User: The target is the bacterial addiction module toxin RelE: MTLPKKEDYIFYQGEKFQVEFYFTKTGKMPAKEYLEKESLDVQVKLAALVKYIADYGRLYDITKFRKVDSRDNIFEFKPVNHRFFSFFYKGRKIIITNAYMKKSQKVSKGDLEKARNMKKAYADRIKGGIYYEKN

The starting nanobody, numbered sequentially along its chain, is: QWQLVESGGGLVQAGGSLRLSCTASGFTFSRYLIGWYRQTAGNEREWVALINNKGDTAYADSVKGRFTISRDNAKNTVYLQMNSLKPEDTAVYYCTAARGISILRGRAYWGQGTPVTVSS

Co-folded model of the target and the binder:
């Protein structure tokens, strides 16, 4: 197994933030894989939201981007009826963890727990120096 | 060596139509997300239309209902049918190809461009 390269995990390099897809120890990228299976409409709409926040630093329209978990500071991008969980990290980074299709007004607790777990795994692997390739 | 070659640009009156073609060589075109971008002088290239390997399409709001993207995998060719053209559609049109969503980052293979001028 090999770690993904920059061209695989970097979604967008903006003026304020670099937006990345989280990858597992085996190199899987849950949010990217989800996005690639979705319609081009969803892909384009997520890309527009990502570009906006990465370039301007904030997106105030809570129908498009909002904090969903204050304890672990998890945010969601809201393209159409899909939800992409994310978190901010030091070094001007936004990491997109996982996604699901919203079926109700309630946030999916199972998918949110996955996002919390991925954030913790990311932080632990950063501390261990084993997340990004050296150089 | 791969290559993307655009054709079909030209001068047309407002309300008219043009059909752009983009032919790929040197790679398996059918497995790529293909798109058209356009660029006016002094501006960044802007997205116009996309088509994926399943035939799913997306269009910029400014061209919805007027432009149609299609692909012919047997000929390694993608088309952009542009109807009801307006002077603001004047631009150099570029064909682009990428695997997956990298096309949305502007990180893709690009053709040389074909100029389109729409006069009133």
């Amino acid at each position: 197994m090999t770690l993904p390269k920059k061209e695989d995990y970097i979604f967008y390099q903006g003026e304020k933030f670099q937006v990345e897809f989280y990858f597992t120890k085996t190199g899987k990228m849950p949010a990217k894989e989800y996005l690639e299976k979705e319609s081009l409409d969803v892909q384009v709409k997520l890309a527009a939201l990502v570009k906006y926040i990465a370039d301007y630093g904030r997106l105030y329209d809570i129908t498009k981007f909002r904090k969903v978990d204050s304890r672990d500071n998890i945010f969601e991008f809201k393209p159409v009826n899909h939800r992409f969980f994310s978190f901010f990290y030091k070094g001007r980074k936004i990491i997109i963890t996982n996604a699901y299709m919203k079926k109700s007004q309630k946030v999916s607790k199972g998918d949110l727990e996955k996002a919390r777990n991925m954030k913790k795994a990311y932080a632990d692997r950063i501390k261990g120096g084993i997340y990004y390739e050296k150089n | 060596q791969w290559q993307l070659v655009e054709s079909g640009g030209g001068l047309v009156q407002a309300g008219g139509s043009l059909r752009l073609s983009c032919t790929a060589s040197g790679f398996t075109f059918s497995r790529y997300l293909i798109g058209w971008y356009r660029q006016t002088a002094g501006n960044e290239r802007e997205w116009v239309a996309l088509i994926n390997n399943k035939g799913d399409t997306a269009y910029a709001d400014s061209v919805k209902g007027r432009f149609t993207i299609s692909r012919d995998n047997a000929k390694n060719t993608v088309y952009l049918q542009m109807n009801s053209l307006k002077p603001e559609d004047t631009a150099v049109y570029y064909c682009t190809a990428a695997r997956g969503i990298s096309i949305l980052r502007g990180r893709a293979y690009w053709g040389q461009g074909t100029p389109v001028t729409v006069s009133s």

Expert: All structures and binding effects here are computed predictions, not experimental measurements.

User: What happens with L50S, K54D and I101T together in the binder?

Expert: The variant ranks far worse than the start, which remains the incumbent. Beforehand, I101 in CDR3 rests against target F11, F21 and L35, while in CDR2, L50 grazes target L40 and V44, and K54 has no stable partner. Afterwards the binder cannot be placed reliably. Losing hydrophobic side chains may be responsible, but no single replacement can be blamed.

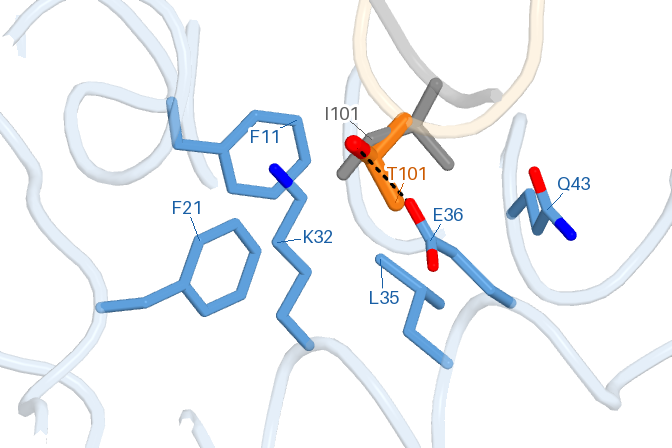
I101T is shown with the old side chain gray, the new one orange, and target residues including F11, F21 and L35 blue. Dashes in these pictures mark polar contacts in a single prediction; a bond that most other predictions lack is treated as absent in the text.

User: What about I101F alone?

Expert: Computed binding is essentially unchanged, so the incumbent stays. Phenylalanine keeps the contacts with target F11 and L35 and trades F21 for Q43, while binder L50 settles against target L40. The site seems to accept a larger hydrophobic side chain without rewarding it.

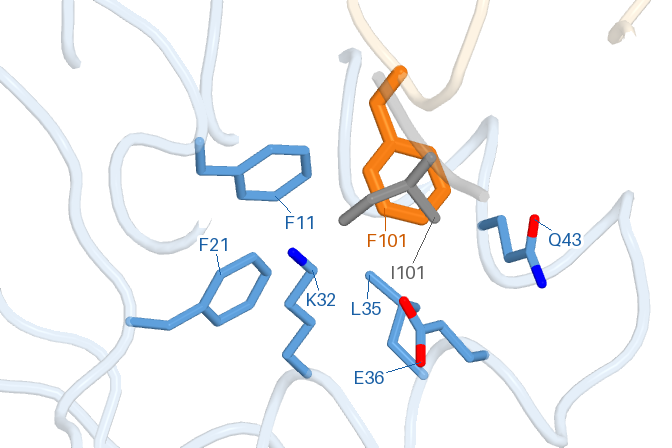
I101F is shown with target F11, F21, L35 and Q43.

User: How does combining L33F, I101T and R105N fare?

Expert: It ranks about level with the incumbent and is not kept. In CDR1, L33 lies against target L40, whereas F33 only brushes L40 and Q43. T101 gives up isoleucine's hydrophobic contacts and just skims target K32, E36 and Q43. R105 hydrogen-bonds to the target's I10 backbone and leans on F11; N105 instead bonds to the F11 backbone and leans on Y12. Binder L50 also gains contact with target L40, so gains may offset losses.

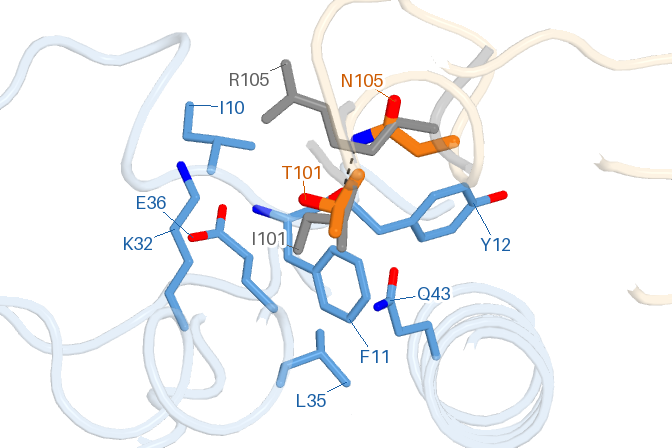
R105N and I101T are shown with target I10, F11, Y12, K32, E36 and Q43.

User: And L50R, T57K and A58F?

Expert: The modelled interface deteriorates sharply, and none is carried forward. In the incumbent, A58 sits against target L40, which L50 and T57 also touch lightly. The variant has no dependable bound arrangement. Two positive charges and a bulky ring plausibly suit this hydrophobic patch poorly, though their effects are not separated.

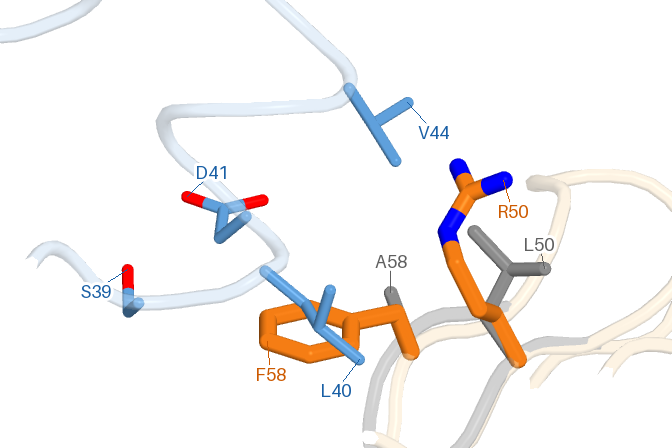
L50R and A58F are laid onto the earlier design's pose, beside target S39, L40, D41 and V44.

User: What does D56M do?

Expert: It comes out behind in the prediction and is dropped. D56 in CDR2 hydrogen-bonds to the backbone of target L40, and with methionine the binder's placement becomes uncertain. Methionine is a poor hydrogen-bonding partner, which suggests that this position prefers a polar group.

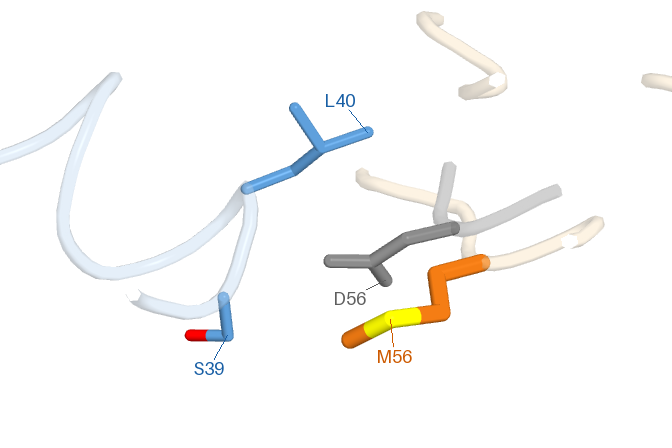
D56M is shown with target S39 and L40.

User: What about R105F?

Expert: The modelled interaction gets much stronger, and this variant becomes the incumbent. Arginine's hydrogen bond to the target's I10 backbone disappears, but phenylalanine keeps the contact with F11 and adds Y12 and A47. These target residues offer aromatic rings and a small nonpolar side chain, a surface that probably suits a phenyl ring better than a flexible, charged group.

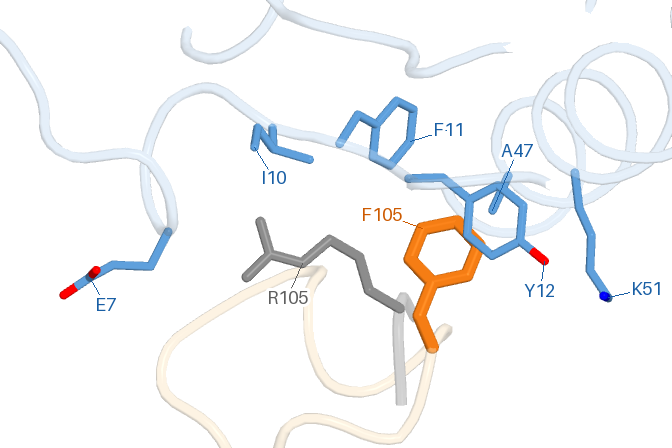
R105F is shown with target I10, F11, Y12 and A47.

User: How does D56E compare with that incumbent?

Expert: It ranks better and is carried forward. Both acids touch target S39 and hydrogen-bond to the L40 backbone. Glutamate loses aspartate's packing against L40, and binder N52 loses its contact there too. The longer side chain might allow a more comfortable hydrogen bond, but the contacts do not explain the gain.

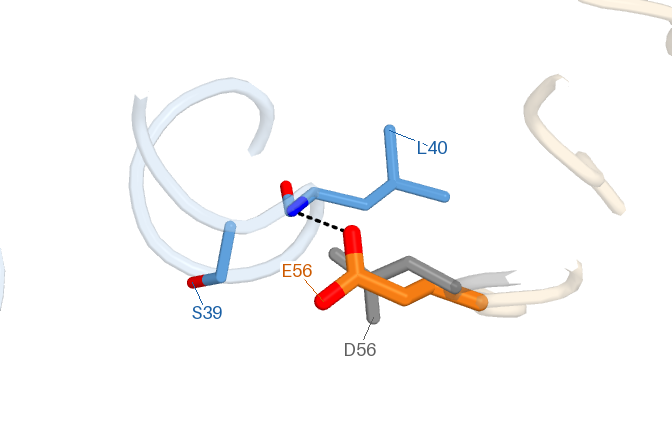
D56E is shown with target S39 and L40.

User: And S102D?

Expert: Computed binding goes up, so D102 joins the incumbent. Neither serine nor aspartate at this CDR3 position holds a lasting contact with the target. However, neighbouring I101 gains contacts with target F21 and L35, and binder A58 with target V44. The benefit may be indirect, perhaps through the shape of the loop.

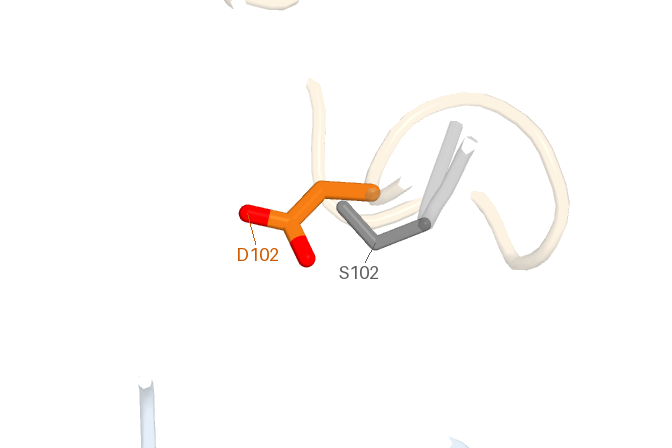
S102D is shown with no target residue close enough to draw.

User: What comes of R31K, L33Y and I34M in CDR1?

Expert: The modelled interface improves, and all three are kept. L33 only grazes target L40 and Q43, whereas Y33 rests on L40 and hydrogen-bonds to Q43, as a ring bearing a hydroxyl can. Binder positions 31 and 34 have no stable target partner before or after, and L50 loses its packing against target L40. Tyrosine makes the visible difference, but this variant cannot assign it the credit.

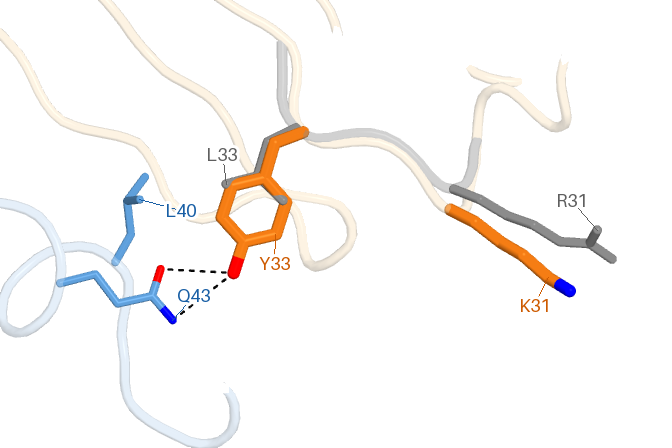
L33Y and R31K are shown with target L40 and Q43.

User: What is the effect of R107M?

Expert: The modelled interaction gets much weaker, so R107 stays. This CDR3 arginine hydrogen-bonds to the backbone of target F11, while methionine finds no lasting contact. Packing shifts elsewhere too: binder Y33, W47 and I101 lose target L40, V44 and F21 respectively, while binder L50 and E56 gain target L40, and I101 gains target V44. The arginine's bond may therefore help hold the whole binder in position.

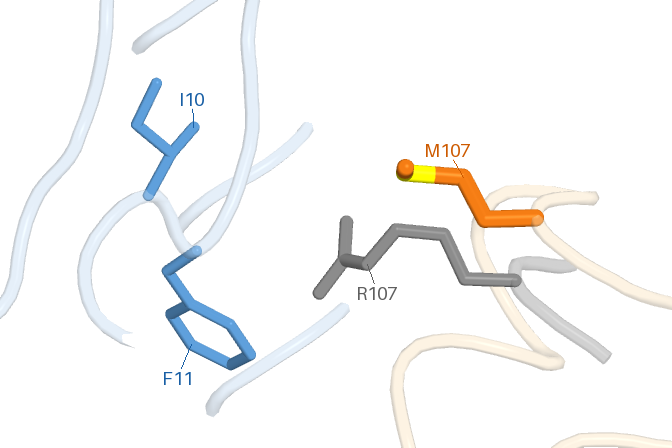
R107M is shown with target I10 and F11.

User: What if position 33 returns to leucine, with Y33L?

Expert: The ranking hardly moves, and the incumbent keeps Y33. Leucine loses the packing against target L40 and the hydrogen bond to Q43, which it merely brushes, while binder I101 picks up target E36. Tyrosine's contacts thus appear dispensable, and the earlier CDR1 gain cannot be attributed to L33Y alone.

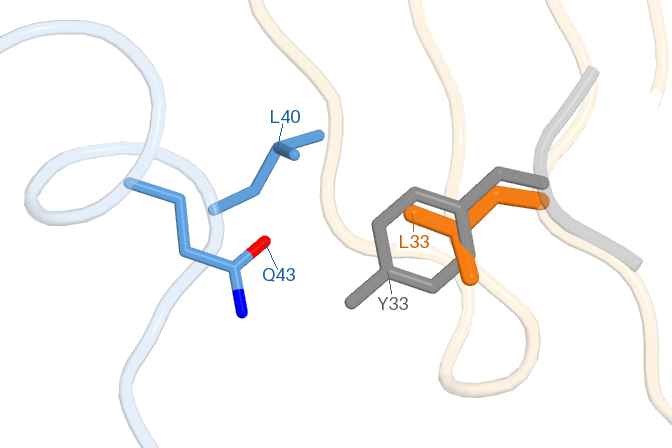
Y33L is shown with target L40 and Q43.

User: How does L50R do by itself?

Expert: Computed binding goes down steeply, and L50 is retained. Leucine only lightly touches target L40 and V44, yet with arginine no reliable complex emerges. A long, charged side chain is probably hard to accommodate beside those nonpolar residues. This replacement may also account for the poor ranking of the earlier combination containing it.

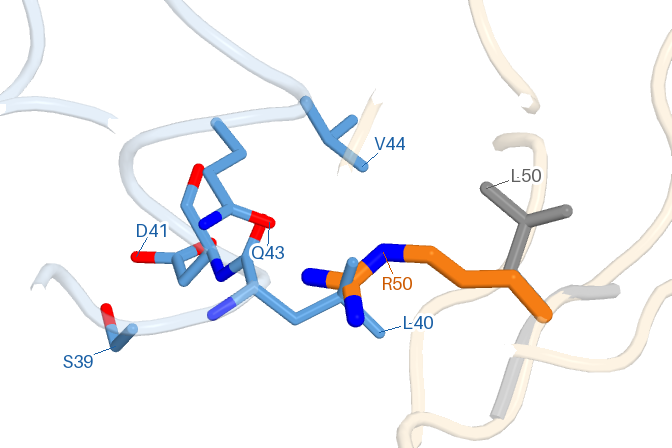
L50R is laid onto the earlier design's pose, beside target L40, D41, Q43 and V44.

User: And E56S?

Expert: It comes out about even in the prediction, leaving E56 in place. Serine keeps the hydrogen bond to the target's L40 backbone but loses the contact with S39. Binder N52 regains target L40, while I101 loses target L35. Hydrogen bonding seems to matter more here than charge or length, although that leaves glutamate's advantage over aspartate unexplained.

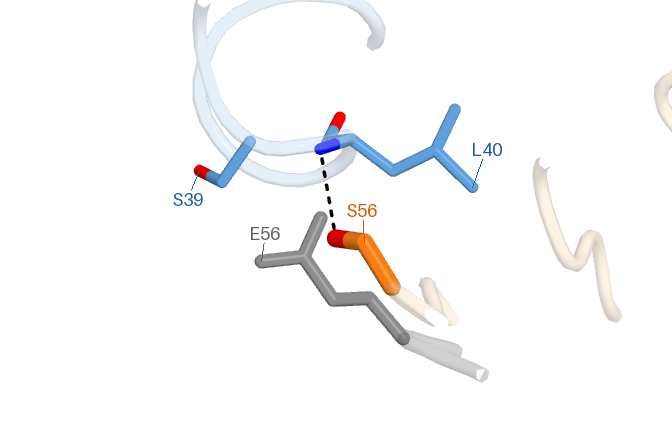
E56S is shown with target S39 and L40.

User: What does I51Y change?

Expert: The modelled interaction holds steady, and the replacement is not adopted. I51 in CDR2 skims target L40, and tyrosine has no persistent target contact. Binder L50, N52 and E56 all gain packing against target L40, so additional contacts need not mean a better ranking.

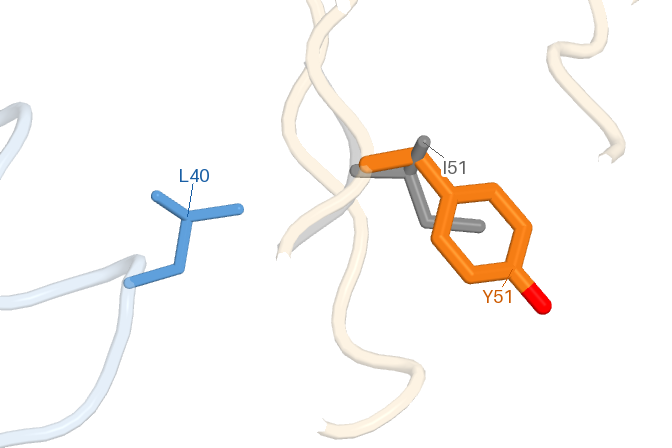
I51Y is shown with target L40.

User: What about Y33S, E56V and T57L together?

Expert: This variant falls far behind in the prediction, and the incumbent stands. Beforehand, Y33 engages target L40 and Q43, E56 engages target S39 and the L40 backbone, and T57 grazes L40. Afterwards there is no trustworthy placement. Valine's side chain cannot hydrogen-bond, which echoes D56M, but either of the other replacements could contribute.

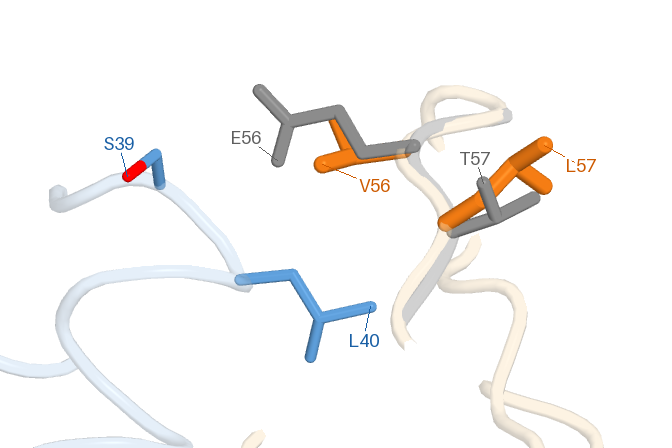
E56V and T57L are laid onto the earlier design's pose, beside target S39 and L40.

User: And A58L?

Expert: It ranks far worse, so A58 stays. Alanine fits against target L40 and V44. Leucine keeps both contacts and adds target D41, while binder E56 gains packing against target L40. Lost contacts therefore do not explain the result; the larger side chain may crowd the site or press nonpolar atoms against the charged D41.

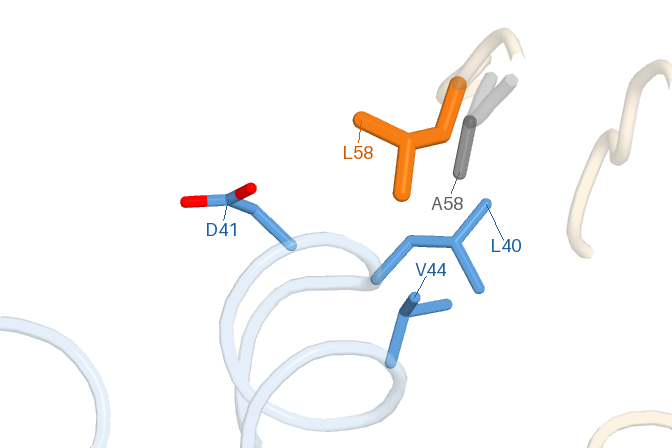
A58L is shown with target L40, D41 and V44.

User: Which design ranks best overall, and what does this target want from a binder?

Expert: The incumbent carrying R31K, L33Y, I34M, D56E, S102D and R105F ranks far better than the start, and its interface is predicted with confidence. Its sequence is: QWQLVESGGGLVQAGGSLRLSCTASGFTFSKYYMGWYRQTAGNEREWVALINNKGETAYADSVKGRFTISRDNAKNTVYLQMNSLKPEDTAVYYCTAARGIDILFGRAYWGQGTPVTVSS

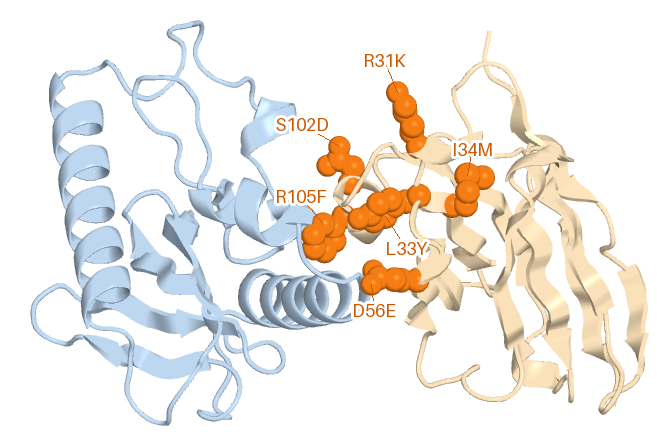
The whole final complex is shown with the target pale blue, the binder pale orange, and side chains that differ from the start as orange spheres.

The predictions favor hydrophobic packing supported by hydrogen bonds to the target's backbone. In CDR3, that means an aromatic F105 against target F11, Y12 and A47, with R107 bonding to the F11 backbone. Binder L104, never varied, covers target Q43, V44 and A47. Binder I101 meets target F21, K32, L35 and Q43, and phenylalanine does about as well at that position in the starting design. Aspartate is favored at 102, apparently indirectly.

Around target L40 and V44, the predictions favor a small A58 and an uncharged L50, alongside the unvaried framework W47. Binder position 56 does best with a polar side chain that bonds to the target's L40 backbone, either glutamate or serine, while position 33 accepts tyrosine or leucine. The replacements to avoid are arginine at 50, a bulkier residue such as leucine at 58, a nonpolar side chain at 56, and one that removes the hydrogen bond at 107.